# A nanobody against a Rhizobium radiobacter DUF6894 protein

The nanobody covers a patch of strands and neighboring loops on the DUF6894 domain-containing protein of Rhizobium radiobacter, a surface mixing hydrophobic and charged side chains. Every structure and outcome here is computed, not measured.

Target: MPRYFFHVRDAEGLSVDTEGAMLSDDERACIEAVQAAREMLAEKILKNEVVDGAEFEVVRGDGVLVAKIPLKSVVRFE

Starting nanobody: QVQLVETGGGLVQPGGSLRLSCTASGFTIDNYYMTWYRQAPGKQRELVAVISPDGEAANYTDSVRGRFTISRDNTKNMVYLQMNSLKPEDTAVYYCNVFDGKSWGQGTQVTVSS

Here is the predicted structure of the unmutated complex.
Amino acid sequence: MPRYFFHVRDAEGLSVDTEGAMLSDDERACIEAVQAAREMLAEKILKNEVVDGAEFEVVRGDGVLVAKIPLKSVVRFE
Amino acid sequence: QVQLVETGGGLVQPGGSLRLSCTASGFTIDNYYMTWYRQAPGKQRELVAVISPDGEAANYTDSVRGRFTISRDNTKNMVYLQMNSLKPEDTAVYYCNVFDGKSWGQGTQVTVSS
């Protein structure tokens, strides 16, 4: 199973994921990243914090950036 | 053929500066997190700096924060490390790579001695 890394970018900088997670494929990694983004967004909402354009960036073990998941993109407004 | 070639190392006195360059060939760096690592004699290779694909976000190991600056020029397929206020403990072979890359170039020797 490939290892995937979930880096976070925000207005304060870059948080590097050095541990990563073993996941079956890119689709599973994106699902996990969306879930992580929802959790982080929920925490920011509960703390009345600014989201500030934060996003997860999913990197596969061969170094390729496979997805960008902005925290704002995981919530729906209608 | 995929290659990463590091240049710009040398002998410098404490407090001096060097600018390292990394030239990538055989692939484009546009979609990669790029890194600098270093390895001192008898020690494990350690991460020094990481930069996002668009060059706008970076992070550094604590011992170099404020002294080193990673940058990239995607149009030239190059990554740089500006090293200021160099100390003897910065003496090492410096390598660039993609984040978590498994293949290494020759590196470039940086020696800081009084």

Numbering is sequential along each chain, rather than by an antibody scheme. All changes are in the nanobody, and target residues are identified as such. Each round modifies the reference, the best design so far, and is compared with it.

## 1. What do Y33S, A57L and K102Y do together?

In CDR1, Y33 lies against target H7, L14, E57 and V59, hydrogen-bonding to E57. A57 in CDR2 touches target R9, while K102 in CDR3 has no steady partner. The combination is predicted to weaken binding and is dropped. No reliable pose emerges. Losing the tyrosine ring may matter, but the changes cannot be separated.

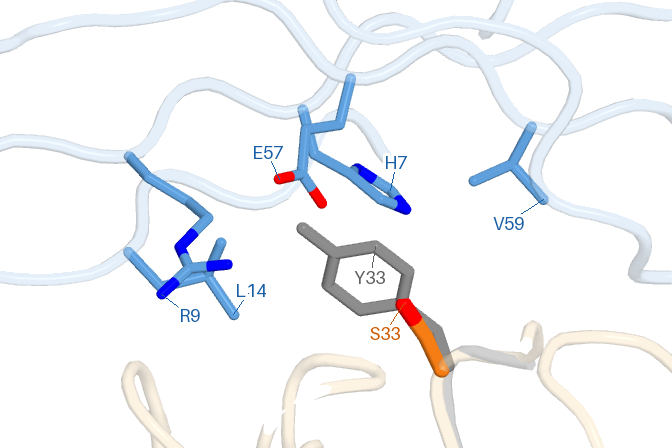
Y33S overlaid on the reference pose near target H7 and E57, with the old side chain gray, the new orange and target residues blue. Only one of the repeated predictions is pictured each time, with dashes for its possible hydrogen bonds; the text counts only contacts that most of the models share.

## 2. How do V50I, A58Y and V98N fare?

In CDR2, V50 rests on target V16 and A58 grazes target L14. V98 in CDR3 brushes target D62 and G63. Predicted affinity falls, so the reference stays. The placement becomes uncertain, leaving no contacts to explain why.

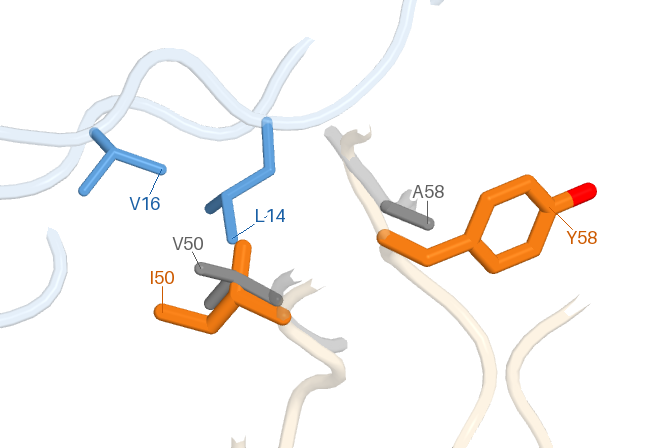
V50I and A58Y beside target L14 and V16.

## 3. What happens with A57D?

This puts an acid where alanine's methyl group meets target R9. Computed binding goes down sharply, and alanine stays. No dependable pose results. Despite the nearby positive charge, the spot may be too tight for a larger group that needs hydration.

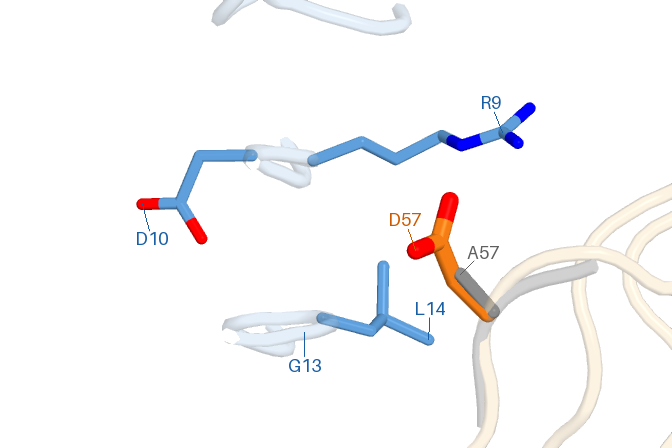
A57D overlaid on the reference pose near target R9 and D10.

## 4. What does Y32E do?

Y32 in CDR1 lies on target G63 and V64. Glutamate is expected to hurt greatly and is discarded. The complex cannot be modelled with confidence, but repulsion from the nearby target D62 is a plausible cause.

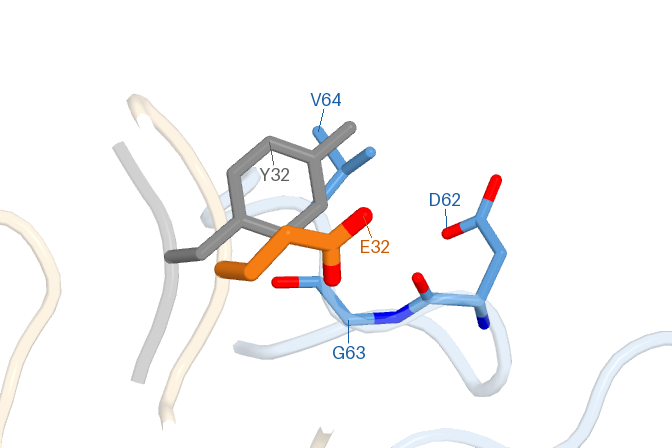
Y32E beside target D62, G63 and V64.

## 5. How does F99W fare?

F99 in CDR3 sits against target F5, H7 and V16. Predicted affinity rises greatly, making this the new reference. Tryptophan keeps those partners and adds target T18 and V59, so its larger ring probably covers the patch more fully. W99 and Y33 both gain backbone hydrogen bonds to target G63. Y33 stops packing against target E57 but still hydrogen-bonds to it.

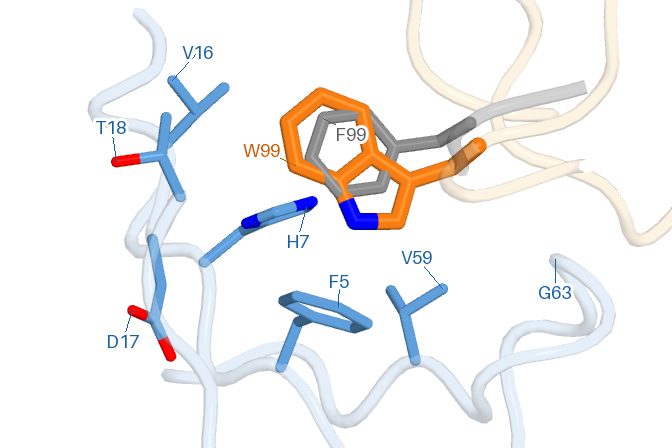
F99W among target F5, H7, V16, T18 and V59.

## 6. What about W99Y?

W99 spans target F5, H7, V16, T18 and V59 and bonds to the G63 backbone. Tyrosine is predicted to weaken binding severely, so tryptophan remains. No trustworthy pose is found. Like phenylalanine, tyrosine offers less ring surface, and its hydroxyl may suit this largely nonpolar patch poorly.

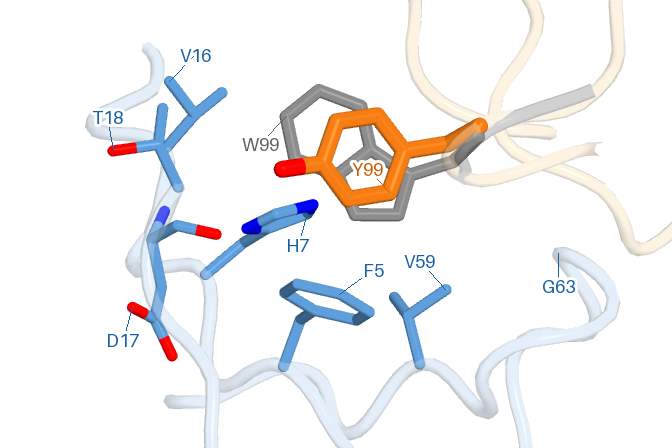
W99Y overlaid on the reference pose near target F5, H7 and V16.

## 7. What follows from Y33R?

Y33 touches target H7, L14 and V59 and hydrogen-bonds to E57 and the G63 backbone. Predicted affinity decreases steeply, and the change is dropped. The pose is unresolved. Arginine could in principle pair with target E57, but probably cannot replace the ring's flat packing surface.

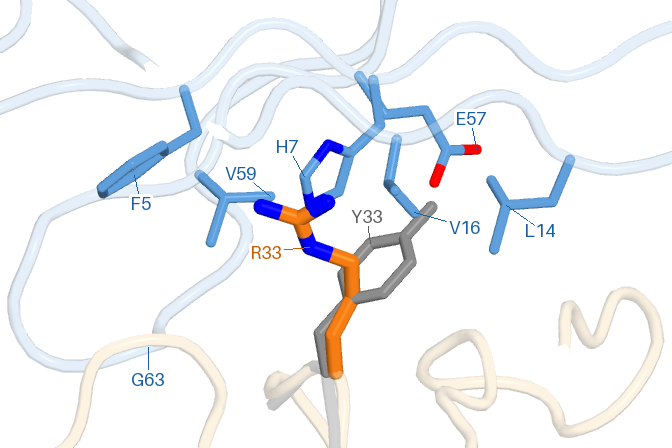
Y33R overlaid on the reference pose near target H7, L14 and E57.

## 8. What does V98I do?

V98, now resting on target G63, gains one carbon. Computed binding goes down, and valine stays. Isoleucine only skims target D62 and G63. Y33 regains its packing against target E57, but both Y33 and W99 lose their backbone bonds to G63, suggesting that the extra bulk nudges the chains apart.

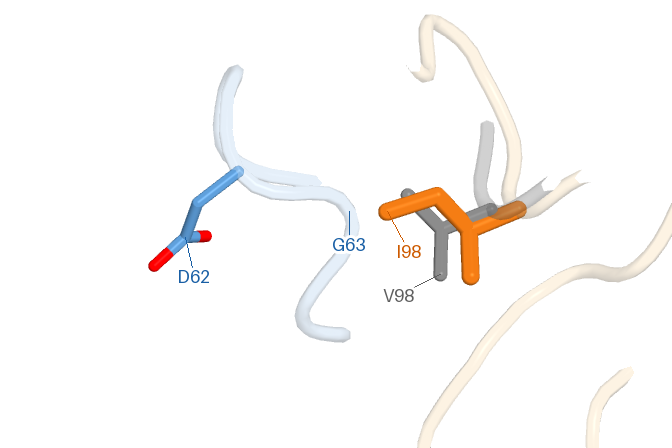
V98I beside target D62 and G63.

## 9. How do V50K, W99S and D100G fare?

V50 now grazes target L14 and V16, W99 covers the patch around target F5 and H7, and D100 in CDR3 touches target F5 and G61. The set is expected to hurt badly and is discarded. It yields no credible pose. Removing tryptophan is a likely contributor, though the other changes may share the blame.

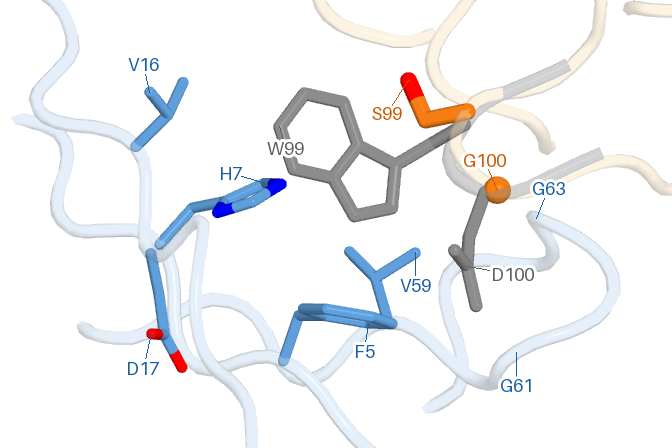
W99S and D100G overlaid on the reference pose near target F5, H7 and G61.

## 10. What comes of Y32R, E56R and K102T?

Y32 lies on target G63 and V64, E56 in CDR2 brushes target R9, and K102 has no steady contact. Predicted affinity increases greatly, and all three enter the reference.

R32 preserves the packing and adds a hydrogen bond to the backbone of target D62. R56 still only brushes R9, and T102 has no lasting partner. V98 gains contact with target D62, while W99 loses target V59. The new bond is a plausible contributor, but this round isolates no single change.

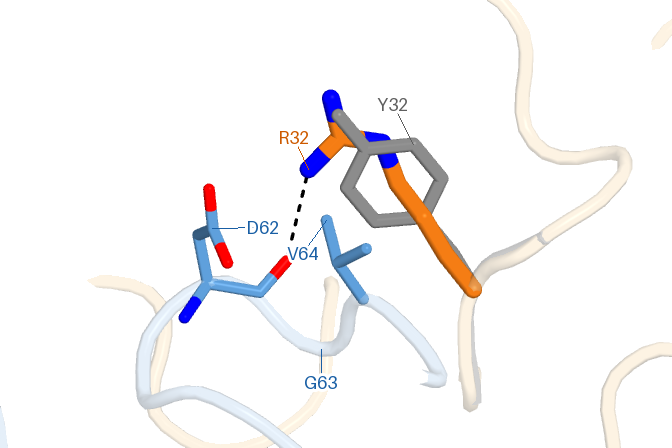
Y32R beside target D62, G63 and V64.

## 11. What do D54N, A57V and N59K do?

In CDR2, D54 forms a salt bridge with target R9, A57 touches that same arginine, and N59 lies against target L14, hydrogen-bonding to its backbone. Computed binding goes down markedly, so none is kept.

N54 has no steady contact, V57 touches target R9 and L14, and K59 shifts to target V16, which V50 loses. D100 gains a backbone bond to target G61, but W99 loses target T18 and its G63 bond. The lost polar links probably outweigh the gains.

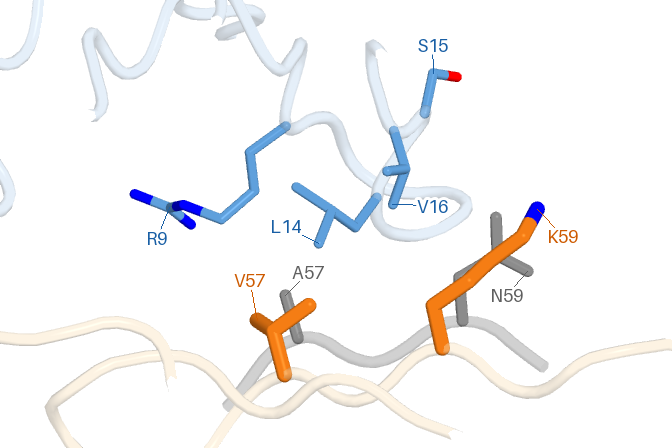
N59K and A57V near target R9, L14 and V16.

## 12. What happens with R32P, Y33F and A57Y?

R32 bonds to the backbone of target D62, Y33 to target E57, and A57 touches target R9. Predicted affinity falls a long way, and the reference stands. No clear pose emerges. Proline and phenylalanine cannot make those side-chain bonds, and tyrosine may crowd R9, so any of them could contribute.

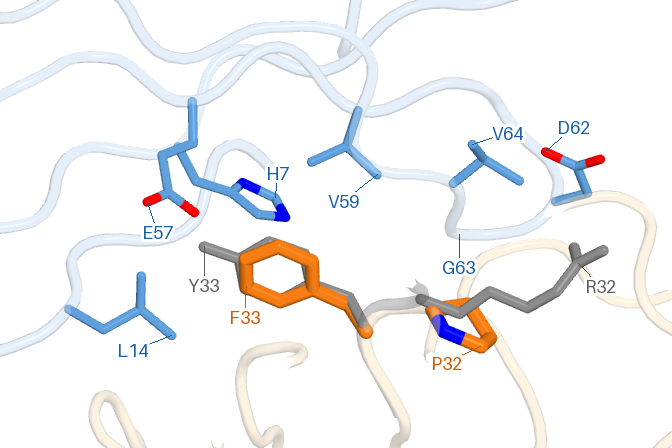
Y33F and R32P overlaid on the reference pose near target E57 and D62.

## 13. How about Y33M, D54N and A57I?

Y33 contacts target H7, L14, E57, V59 and G63, while D54 and A57 meet target R9. Together the changes are predicted to weaken binding greatly and are dropped. The placement is unreliable. Losing both the phenol ring and the acid that pairs with R9 may explain this.

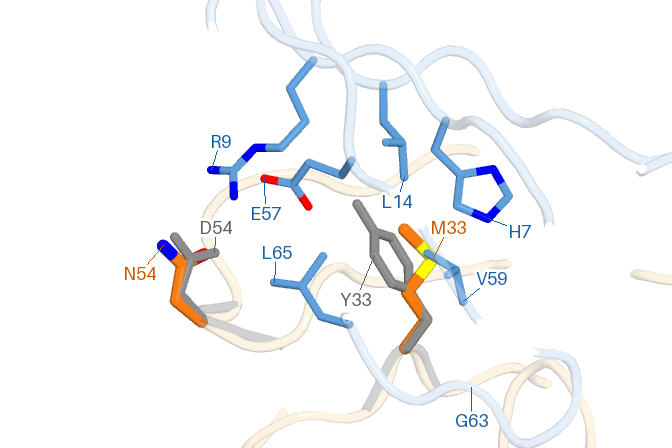
Y33M and D54N overlaid on the reference pose near target R9 and E57.

## 14. What follows from V98F?

V98 now rests against target D62. Predicted affinity decreases sharply, so valine remains. Phenylalanine still touches D62, while V50 loses target V16. Crowding is possible, as with isoleucine, but the contacts hardly explain so large a drop.

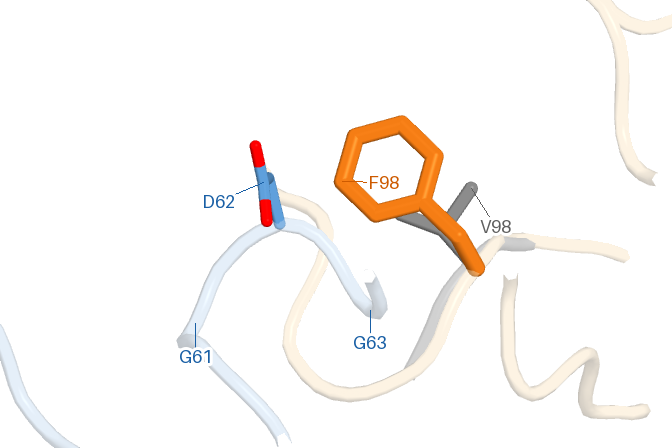
V98F beside target G61, D62 and G63.

## 15. What does R32L do?

R32 lies along target G63 and V64 and bonds to the D62 backbone. Leucine is expected to hurt substantially, and arginine stays. The packing survives and W99 regains target V59, but the hydrogen bond and V98's contact with D62 disappear. This suggests that arginine's positively charged, hydrogen-bonding tip matters beside this acidic loop.

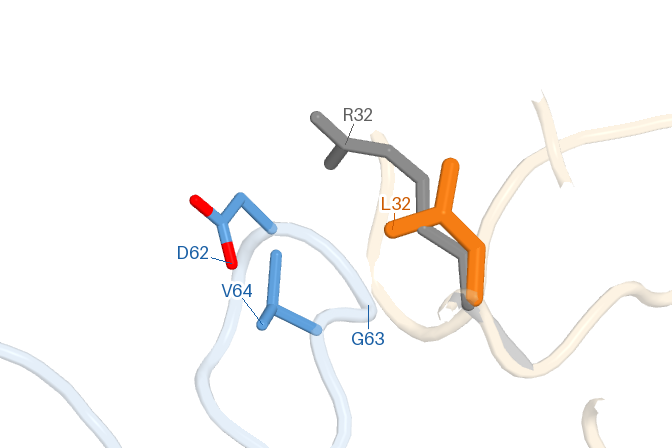
R32L beside target D62, G63 and V64.

## 16. How does Y33E fare?

Y33 sits against target H7, L14 and V59, hydrogen-bonded to E57. Computed binding goes down steeply, and tyrosine is retained. There is no convincing pose. Like the other replacements here, glutamate probably cannot combine ring packing with that bond, and it may also repel E57.

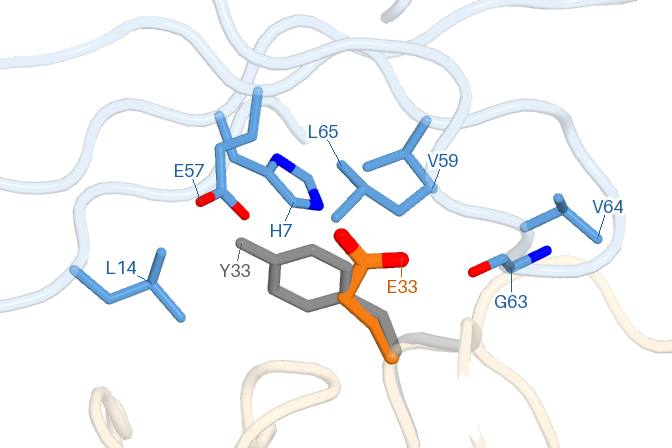
Y33E overlaid on the reference pose near target H7, E57 and V59.

## 17. What comes of D100E?

D100 touches target F5, and the change lengthens it without altering its charge. Predicted affinity falls, so aspartate stays. Glutamate touches target F5 and G61, while V50 loses target V16. These shifts offer no clear explanation.

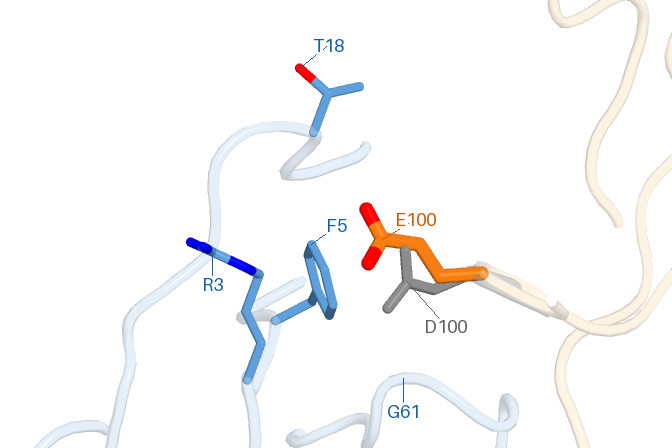
D100E near target F5 and G61.

## 18. What happens with S52D?

S52 in CDR2 only grazes target R9. Aspartate is predicted to weaken binding considerably and is not kept. D52 forms a salt bridge with R9, but D54 switches to target K68 and A57 loses R9. A58 gains target L14, and N59 takes over target V16 from V50. The new acid seems to displace an existing pairing and unsettle the loop.

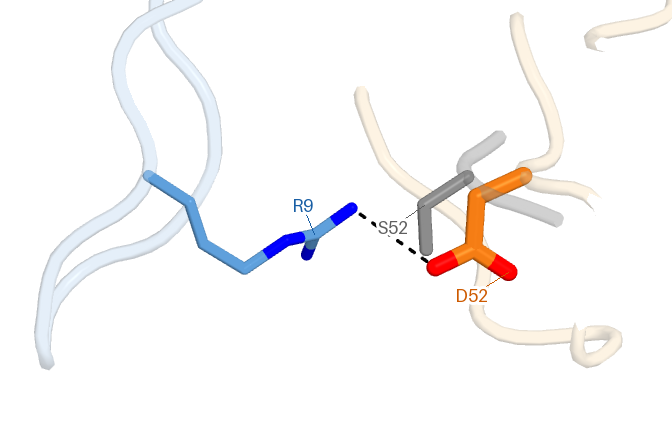
S52D beside target R9.

## What does this target want from a binder?

The best design comes from round 10 and carries Y32R, E56R, F99W and K102T. Its modelled interface is confident, and its predicted binding is much stronger than the starting nanobody's.

Final nanobody: QVQLVETGGGLVQPGGSLRLSCTASGFTIDNRYMTWYRQAPGKQRELVAVISPDGRAANYTDSVRGRFTISRDNTKNMVYLQMNSLKPEDTAVYYCNVWDGTSWGQGTQVTVSS

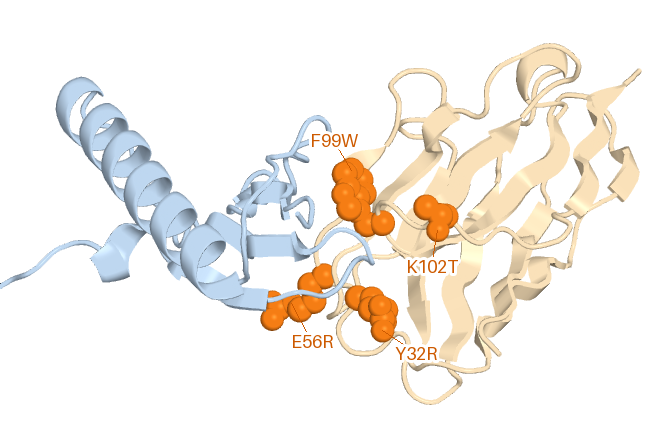
The final complex, with the target pale blue, the nanobody pale orange and side chains that differ from the start as orange spheres.

The predictions favor two aromatic anchors: W99 over target F5, H7, V16 and T18, and Y33 against target H7, L14 and V59, hydrogen-bonded to E57. Along the target loop from D62 to L65, they favor arginine at nanobody position 32, a compact V98, and backbone hydrogen bonds from N31, Y33 and W99.

In CDR2, the favored arrangement pairs D54 with target R9, keeps a small A57 alongside, and bonds N59 to the target L14 backbone. V50, P53 and D100 add packing. The separate value of R56 and T102 is unknown.

The predictions argue against replacing either aromatic anchor, enlarging position 98 or 100, or placing acids at 32, 52 or 57, even where a nearby target charge looks inviting.